Q: A tyrosine sits on a strand in the site we want to cover, on a small secreted protein from Sordariomycetes fungi. How does the minibinder meet it?

The target sequence is: MRLSIVNFLGLLGVSSHVAAYTPLNITALSTRNGYSVIECWQIDSIPVEARAALNYAFGGDLTRAEWSIIQPRTTVGEAWAPAVQLTVIVNGLIRITSPAPKNASQAMPLPGSEDAAQPPETTLAYIQPGTVSSSLVIAADMKNMSVHAGHFTEFPGDEPTVLVQIPWAGNAAPEHTVLGEGPCHRGSWTF

The starting binder, 88 residues long, is: GLEQMFNDYIDEAKSYFLNQDFDPEDIDEHLEIAKEKGEKVLEDLEESGKTDDPEAKDQAERKLLSIIAEAIRGIEIAGSRRDIAEKQ

Structure prediction before any mutation:
Amino acid sequence: MRLSIVNFLGLLGVSSHVAAYTPLNITALSTRNGYSVIECWQIDSIPVEARAALNYAFGGDLTRAEWSIIQPRTTVGEAWAPAVQLTVIVNGLIRITSPAPKNASQAMPLPGSEDAAQPPETTLAYIQPGTVSSSLVIAADMKNMSVHAGHFTEFPGDEPTVLVQIPWAGNAAPEHTVLGEGPCHRGSWTF
Amino acid sequence: GLEQMFNDYIDEAKSYFLNQDFDPEDIDEHLEIAKEKGEKVLEDLEESGKTDDPEAKDQAERKLLSIIAEAIRGIEIAGSRRDIAEKQ
């Protein structure tokens, strides 16, 4: 009676290719049941190694870039994505909560008690330069989909917040899998 | 007031980074420094006797928000440094 462990080792070899690259996860503003929400998106991109870099290509055609300079200590309040767009922060801090709170006089009627009309739990994201996981946000919570509430945006720092905002053609978000509610968790990079 | 706003931001940042699996030592280090700096700003405003002066309050608020933003950035950078160190 001899036990073969060769097949067991072969299975382990297959799983090792899945762990070869860190996935690209980007915090996104999306829509759930008419409400803006923060989600973590795992972007459908397998990186290409080029010398000392991992290159993640994602999304389709871009239209144009917008350089935005926001005054210090600015509260925008409730907002929606004007288009499905990539936002890159170069300086400052964005504080986003989503869905934005509504006061009682603006509350939408609930169709039933607990079933369809309850807003999702509000979550928070900090977007700030200096790391892979914190420097990007995809804004896809357009007003025509987020009819009950947008997100709430603040720029609380005492320095200008500087953004590059780049819409995708046709409002076509990058292919992705939703990993969960709230911003993406801190990731680690392995080279 | 200003103190309530500042404390609310500190508590929010703490909860945020804990939920993001940042190291509690890094979180506490940066937030304790922020608390000390913020307490000084509030004490200086109180000692100035200008707690009802809109311009003095605006300047204090600006300093408090800068302290919060600095702490948030410091925590994020500390996490990145830990990620790099764990690789090596």

A: The binder's first and third helices both touch that residue, target Tyr126, and reach the strands and loops around it. All structures and effects described here come from computed predictions, and none is confirmed by experiment. Each candidate is built from and compared with the baseline, the best design so far.

Q: How is predicted binding affected by changing binder isoleucine 72 to asparagine?

A: Negatively. Ile72, on the third helix, rests against target Leu93 and Tyr126. Asparagine keeps the Tyr126 contact and a backbone hydrogen bond to target Gln128, but loses Leu93, and binder Tyr9 and Arg73 lose hydrogen bonds too. A polar amide probably suits this hydrophobic patch poorly, and isoleucine stays.

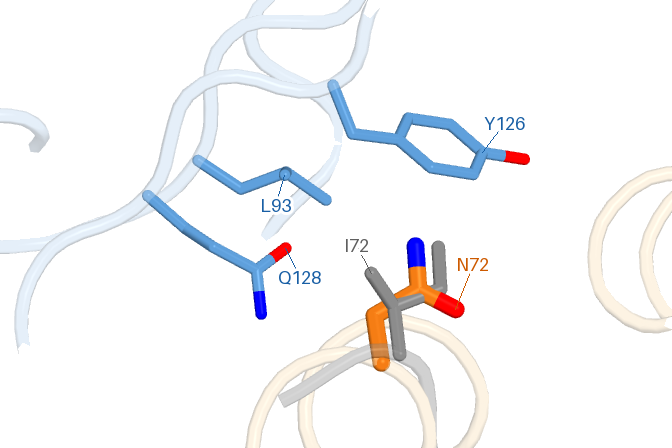
Isoleucine 72 to asparagine, with the old side chain gray, the new one orange, and target Leu93, Tyr126 and Gln128 blue. Here and below, any dashes link polar atoms that lie close in one sampled model; the description keeps to bonds found in a majority of the models.

Q: Is modelled binding preserved, improved or reduced following tyrosine 16 to arginine?

A: Greatly reduced. Tyr16, on the first helix, lies across target Leu124, Ala125, Tyr126 and Pro183 and hydrogen bonds to the Tyr126 backbone. The arginine candidate cannot be placed reliably, so its contacts are unknown. A flexible, charged chain is presumably a poor replacement for the ring.

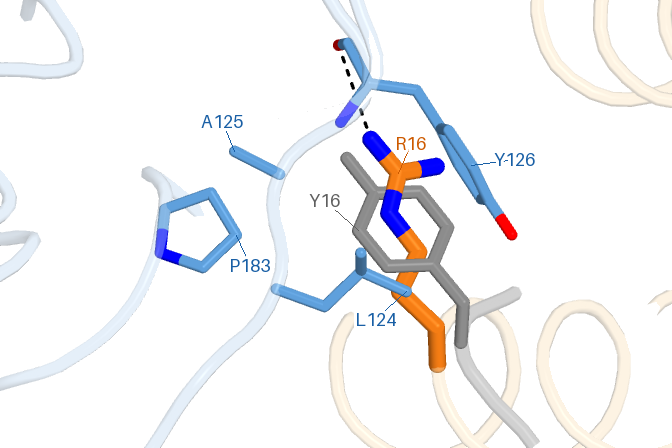
Tyrosine 16 to arginine, beside target Leu124, Ala125, Tyr126 and Pro183.

Q: Does aspartate 21 to glutamine sacrifice predicted binding strength?

A: No, it is about the same. This loop residue bonds to target Arg186 through its own backbone, which glutamine also does. The baseline is unchanged.

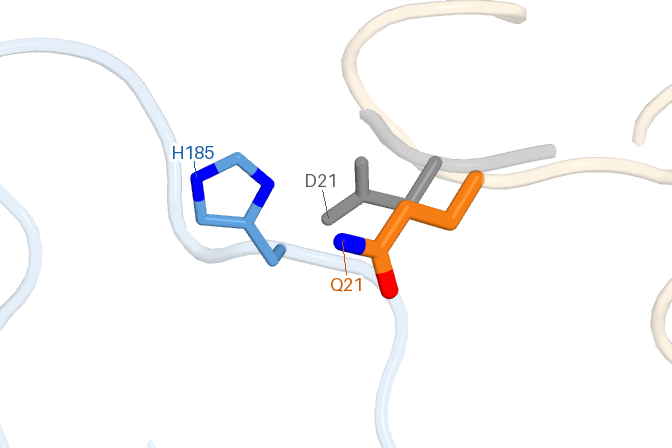
Aspartate 21 to glutamine, near target His185.

Q: What does tyrosine 16 to aspartate do to expected binding?

A: It weakens it severely, and no dependable bound arrangement emerges. Aspartate is probably too short and polar to cover the surface from target Leu124 to Pro183. Since both charges fare badly here, loss of the tyrosine's packing and hydrogen bond is the likelier cause.

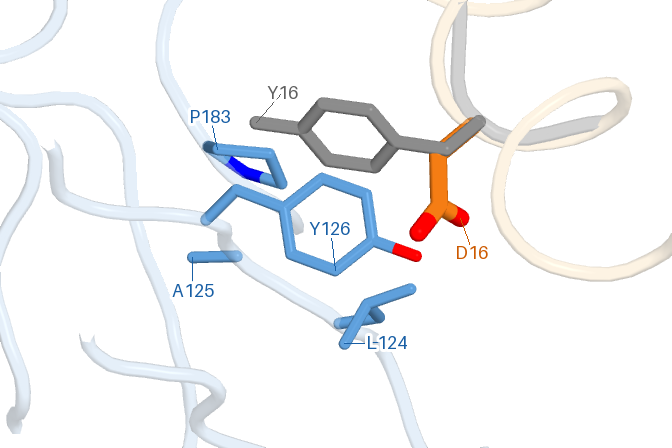
Tyrosine 16 to aspartate, laid onto the baseline's pose, with target Leu124, Ala125, Tyr126 and Pro183.

Q: After aspartate 83 to threonine, is computed binding preserved, improved or reduced?

A: Preserved. Asp83, on the third helix, forms a salt bridge with target Arg186 and touches target Ser188. Threonine trades these for a hydrogen bond to Arg186, apparently an adequate exchange. The baseline keeps aspartate.

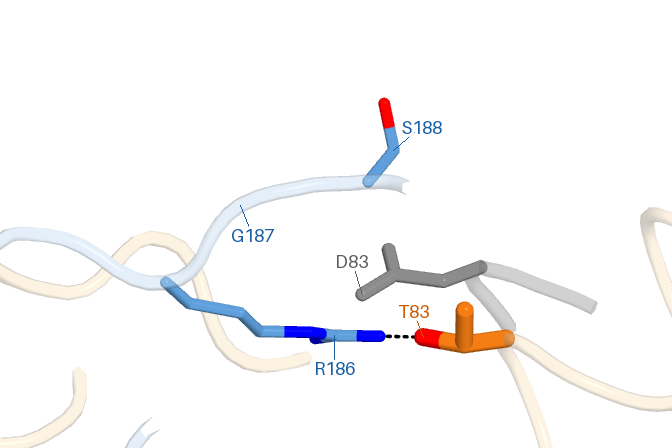
Aspartate 83 to threonine, with target Arg186, Gly187 and Ser188.

Q: Does glutamate 76 to asparagine cost any predicted strength?

A: No, predicted strength improves greatly. Glu76, on the third helix, presses against target Gln128, Thr131 and Ser134 and hydrogen bonds to Thr131, whereas asparagine only grazes them. Elsewhere, binder Gln20 gains contact with target Pro183 and a backbone-to-backbone bond with target Arg186, and the binder's Ala69 backbone bonds to Gln128. Binder Ile72 loses target Leu93, and binder Arg73 loses its bond to target Pro129.

One reading is that a long, charged side chain is costly to hold against this loop, and a shorter, neutral one lets the binder settle better. Asn76 joins the baseline.

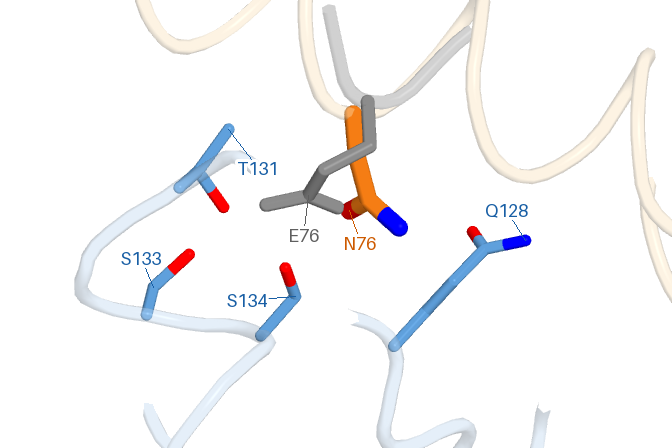
Glutamate 76 to asparagine, with target Gln128, Thr131, Ser133 and Ser134.

Q: How does tyrosine 9 to isoleucine affect modelled binding?

A: Negatively. In this baseline Tyr9, on the first helix, just brushes target Arg95, Glu154 and Pro156, and isoleucine makes no lasting contact. The ring's reach may matter, though such faint contacts do not fully explain the drop.

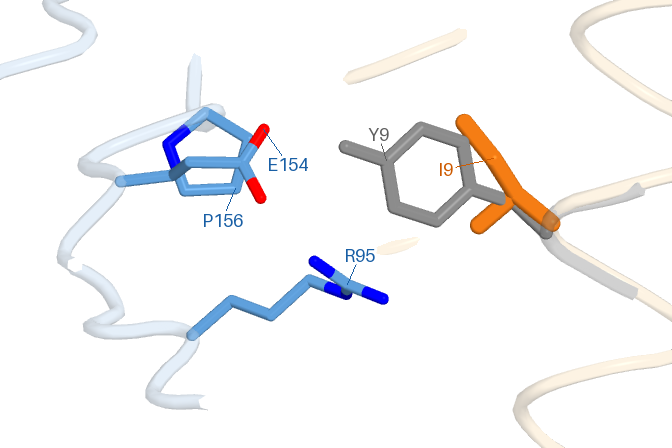
Tyrosine 9 to isoleucine, with target Arg95, Glu154 and Pro156.

Q: Is predicted binding preserved, improved or reduced with aspartate 21 to serine?

A: Preserved. Both residues hydrogen bond to target His185 and, through the backbone, to target Arg186. Binder Arg73 regains its bond to the target's Pro129 backbone without clear benefit, so aspartate stays.

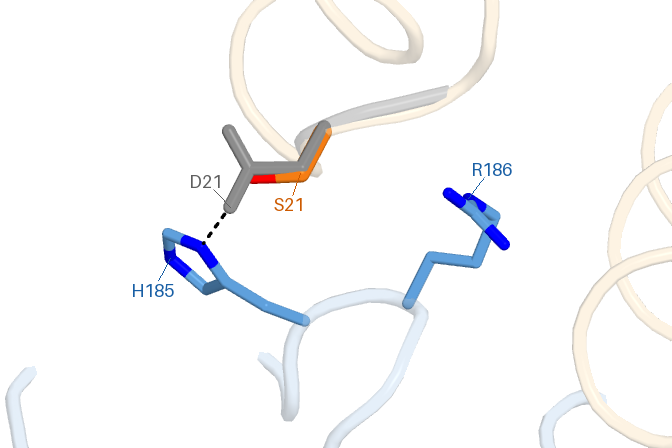
Aspartate 21 to serine, beside target His185 and Arg186.

Q: Does glutamate 12 to valine sacrifice expected strength?

A: Yes, a great deal. Glu12, on the first helix, makes a salt bridge with target Arg95, lies against target Leu124 and Tyr126, and hydrogen bonds to Tyr126. Valine hardly reaches any of them, which suggests that this position needs glutamate's length and polar, charged tip.

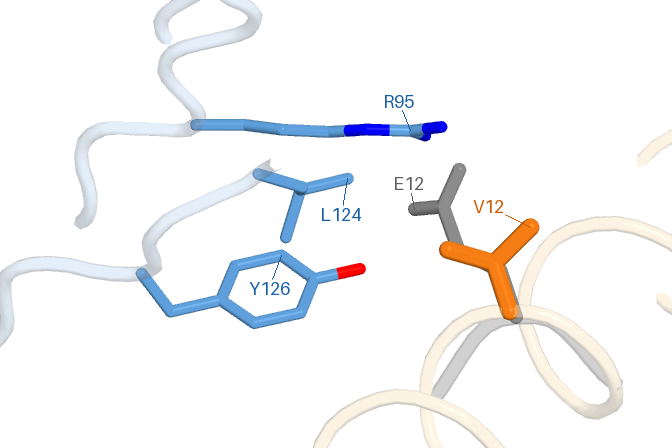
Glutamate 12 to valine, with target Arg95, Leu124 and Tyr126.

Q: How is computed binding affected by isoleucine 72 to tyrosine?

A: It gets worse. Ile72 now touches only target Tyr126, while tyrosine also hydrogen bonds to it and reaches target Leu93. Binder Asn76 gains contact with target Thr131, but binder Arg73 stops packing against target Gln128. The bulkier ring may shift the helix, although the contacts leave the cause unclear. Isoleucine remains.

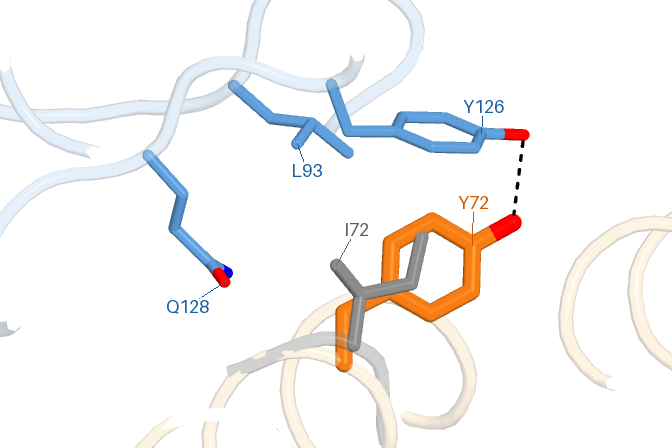
Isoleucine 72 to tyrosine, with target Leu93, Tyr126 and Gln128.

Q: Following glutamine 20 to leucine, is modelled binding preserved, improved or reduced?

A: Improved. At the end of the first helix, leucine retains glutamine's contact with target Pro183 and backbone bond with target Arg186, and adds packing against target His185. A nonpolar side chain plausibly fits those rings better. Meanwhile binder Ile77 meets target Thr131, and binder Tyr16 loses Pro183. Leu20 is carried forward.

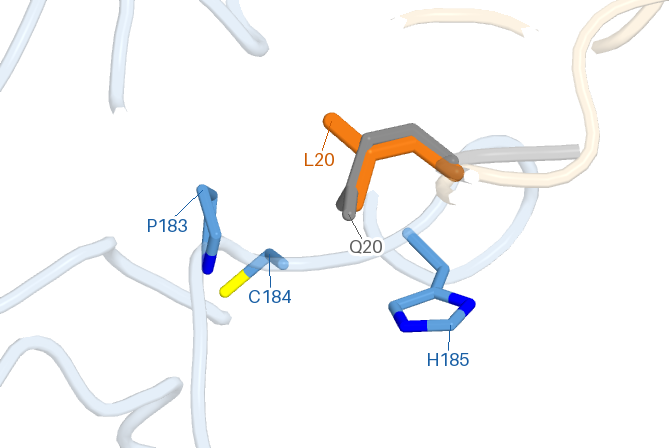
Glutamine 20 to leucine, beside target Pro183, Cys184 and His185.

Q: Does alanine 69 to threonine give up predicted strength?

A: No, it holds about level. This third-helix position bonds to target Gln128 through its backbone with either residue. Binder Asn76 adds a hydrogen bond to Gln128, to no evident advantage, and the baseline keeps alanine.

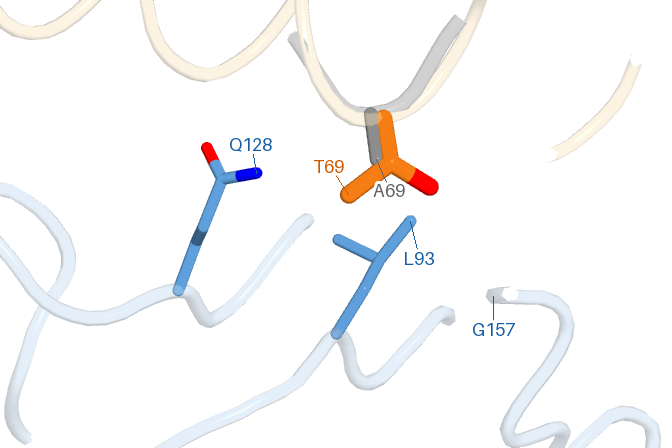
Alanine 69 to threonine, with target Leu93, Gln128 and Gly157.

Q: How does serine 80 to glutamine affect expected binding?

A: Positively. Ser80, on the third helix, touches only target Thr131. Glutamine keeps that contact, extends to target Phe191 and hydrogen bonds to the backbone of target Val132. Its length seems to span a gap that serine cannot. Binder Leu65 also gains contact with target Pro156, and binder Lys87 bonds to the target's Trp189 backbone. Gln80 enters the baseline.

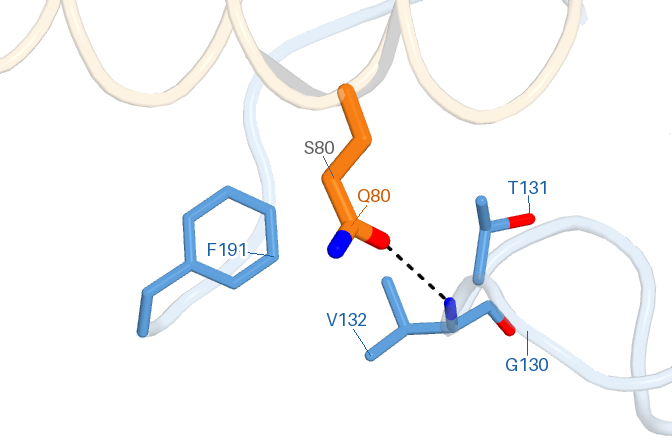
Serine 80 to glutamine, with target Gly130, Thr131, Val132 and Phe191.

Q: Is computed binding preserved, improved or reduced by asparagine 19 to aspartate?

A: Preserved. Either residue, on the first helix, only skims target His185, so the added charge probably has little to act on. Binder Leu65 loses target Pro156, and the substitution is not kept.

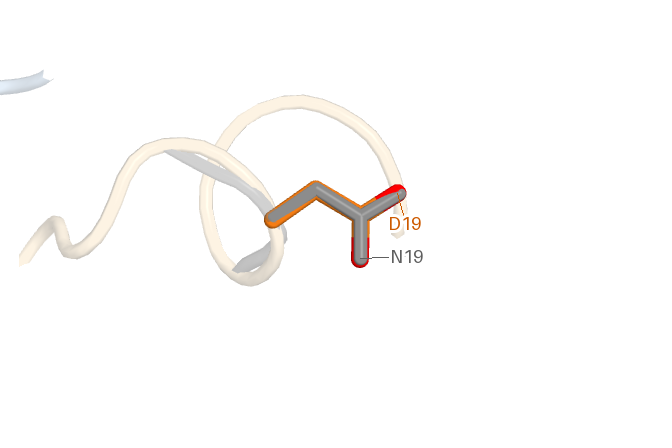
Asparagine 19 to aspartate, with no target residue close enough to be drawn.

Q: Does leucine 65 to isoleucine sacrifice modelled strength?

A: No, it is roughly preserved. Leu65, on the third helix, sits against target Arg73 and Pro156, and isoleucine retains only Pro156. Binder Lys87 switches its hydrogen bond from the backbone of target Trp189 to that of Phe191. Either hydrophobic shape appears adequate, and leucine stays.

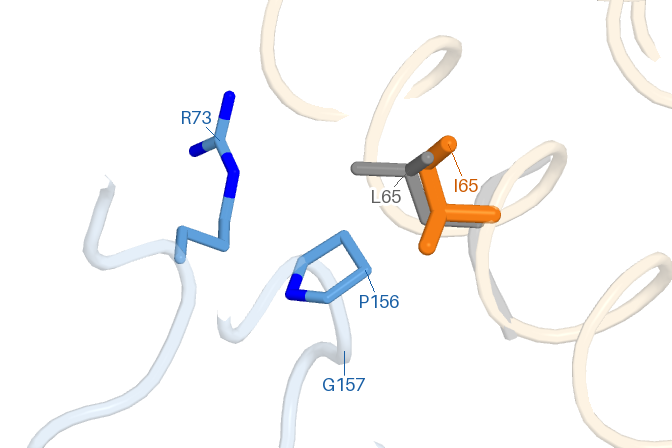
Leucine 65 to isoleucine, with target Arg73, Pro156 and Gly157.

Q: How is predicted binding affected by leucine 20 to isoleucine?

A: It isn't, really. Isoleucine likewise covers target Pro183 and His185 and keeps the backbone bond with target Arg186. Binder Glu12 and Leu65 lose packing against target Tyr126 and Pro156 respectively, at no apparent cost. The baseline retains leucine.

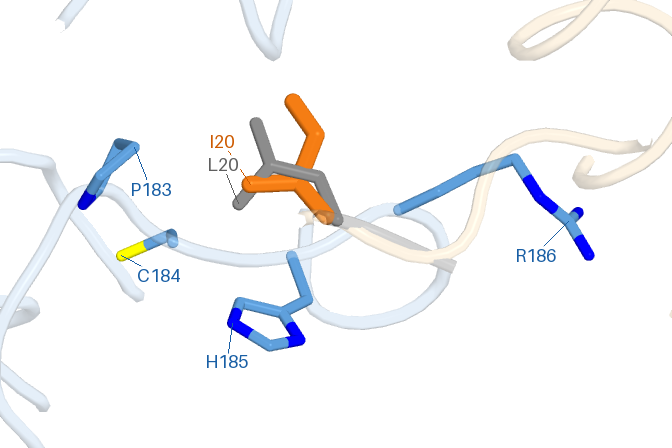
Leucine 20 to isoleucine, with target Pro183, Cys184, His185 and Arg186.

Q: Which candidate ranks best overall?

A: The one combining glutamate 76 to asparagine, glutamine 20 to leucine and serine 80 to glutamine. It is predicted to bind far better than the start, and its interface is modelled with confidence.

Its sequence is: GLEQMFNDYIDEAKSYFLNLDFDPEDIDEHLEIAKEKGEKVLEDLEESGKTDDPEAKDQAERKLLSIIAEAIRGINIAGQRRDIAEKQ

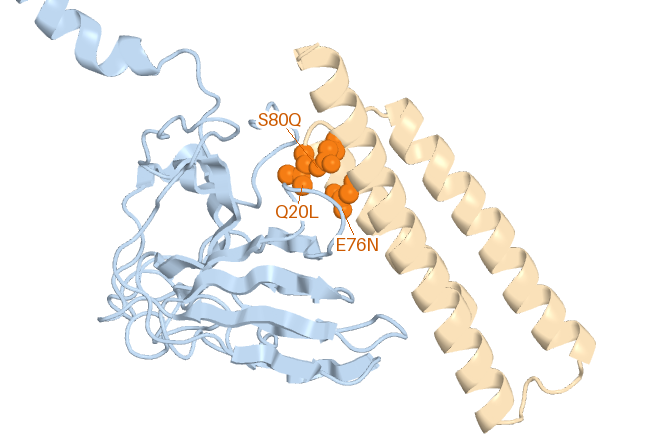
The final complex, with the target pale blue, the binder pale orange, and side chains that differ from the start as orange spheres.

Q: What does this target want from a binder?

A: The predictions favor a core built around target Tyr126. Binder Glu12 bonds to that tyrosine and pairs with target Arg95, binder Tyr16 spreads its ring along the strand, and binder Ile72 supplies a medium-sized hydrophobic group. Around the core, they favor tyrosine at binder position 9, leucine or isoleucine at 20 against target Pro183 and His185, a short, neutral asparagine at 76, and glutamine at 80 to reach target Val132 and Phe191.

Salt bridges flank this core in the best model. Binder Asp58 and Glu61 meet target Arg73, and binder Asp83 and Glu86 meet target Arg186, though none is shown to be essential. Binder positions 19, 21, 65, 69 and 83 tolerate the substitutions tried.

The predictions argue most strongly against arginine or aspartate at 16, valine at 12 and glutamate at 76, and also against isoleucine at 9 and asparagine or tyrosine at 72. Extra contacts alone are a poor guide, since tyrosine at 72 and glutamate at 76 both touch more of the target than the residues that outrank them.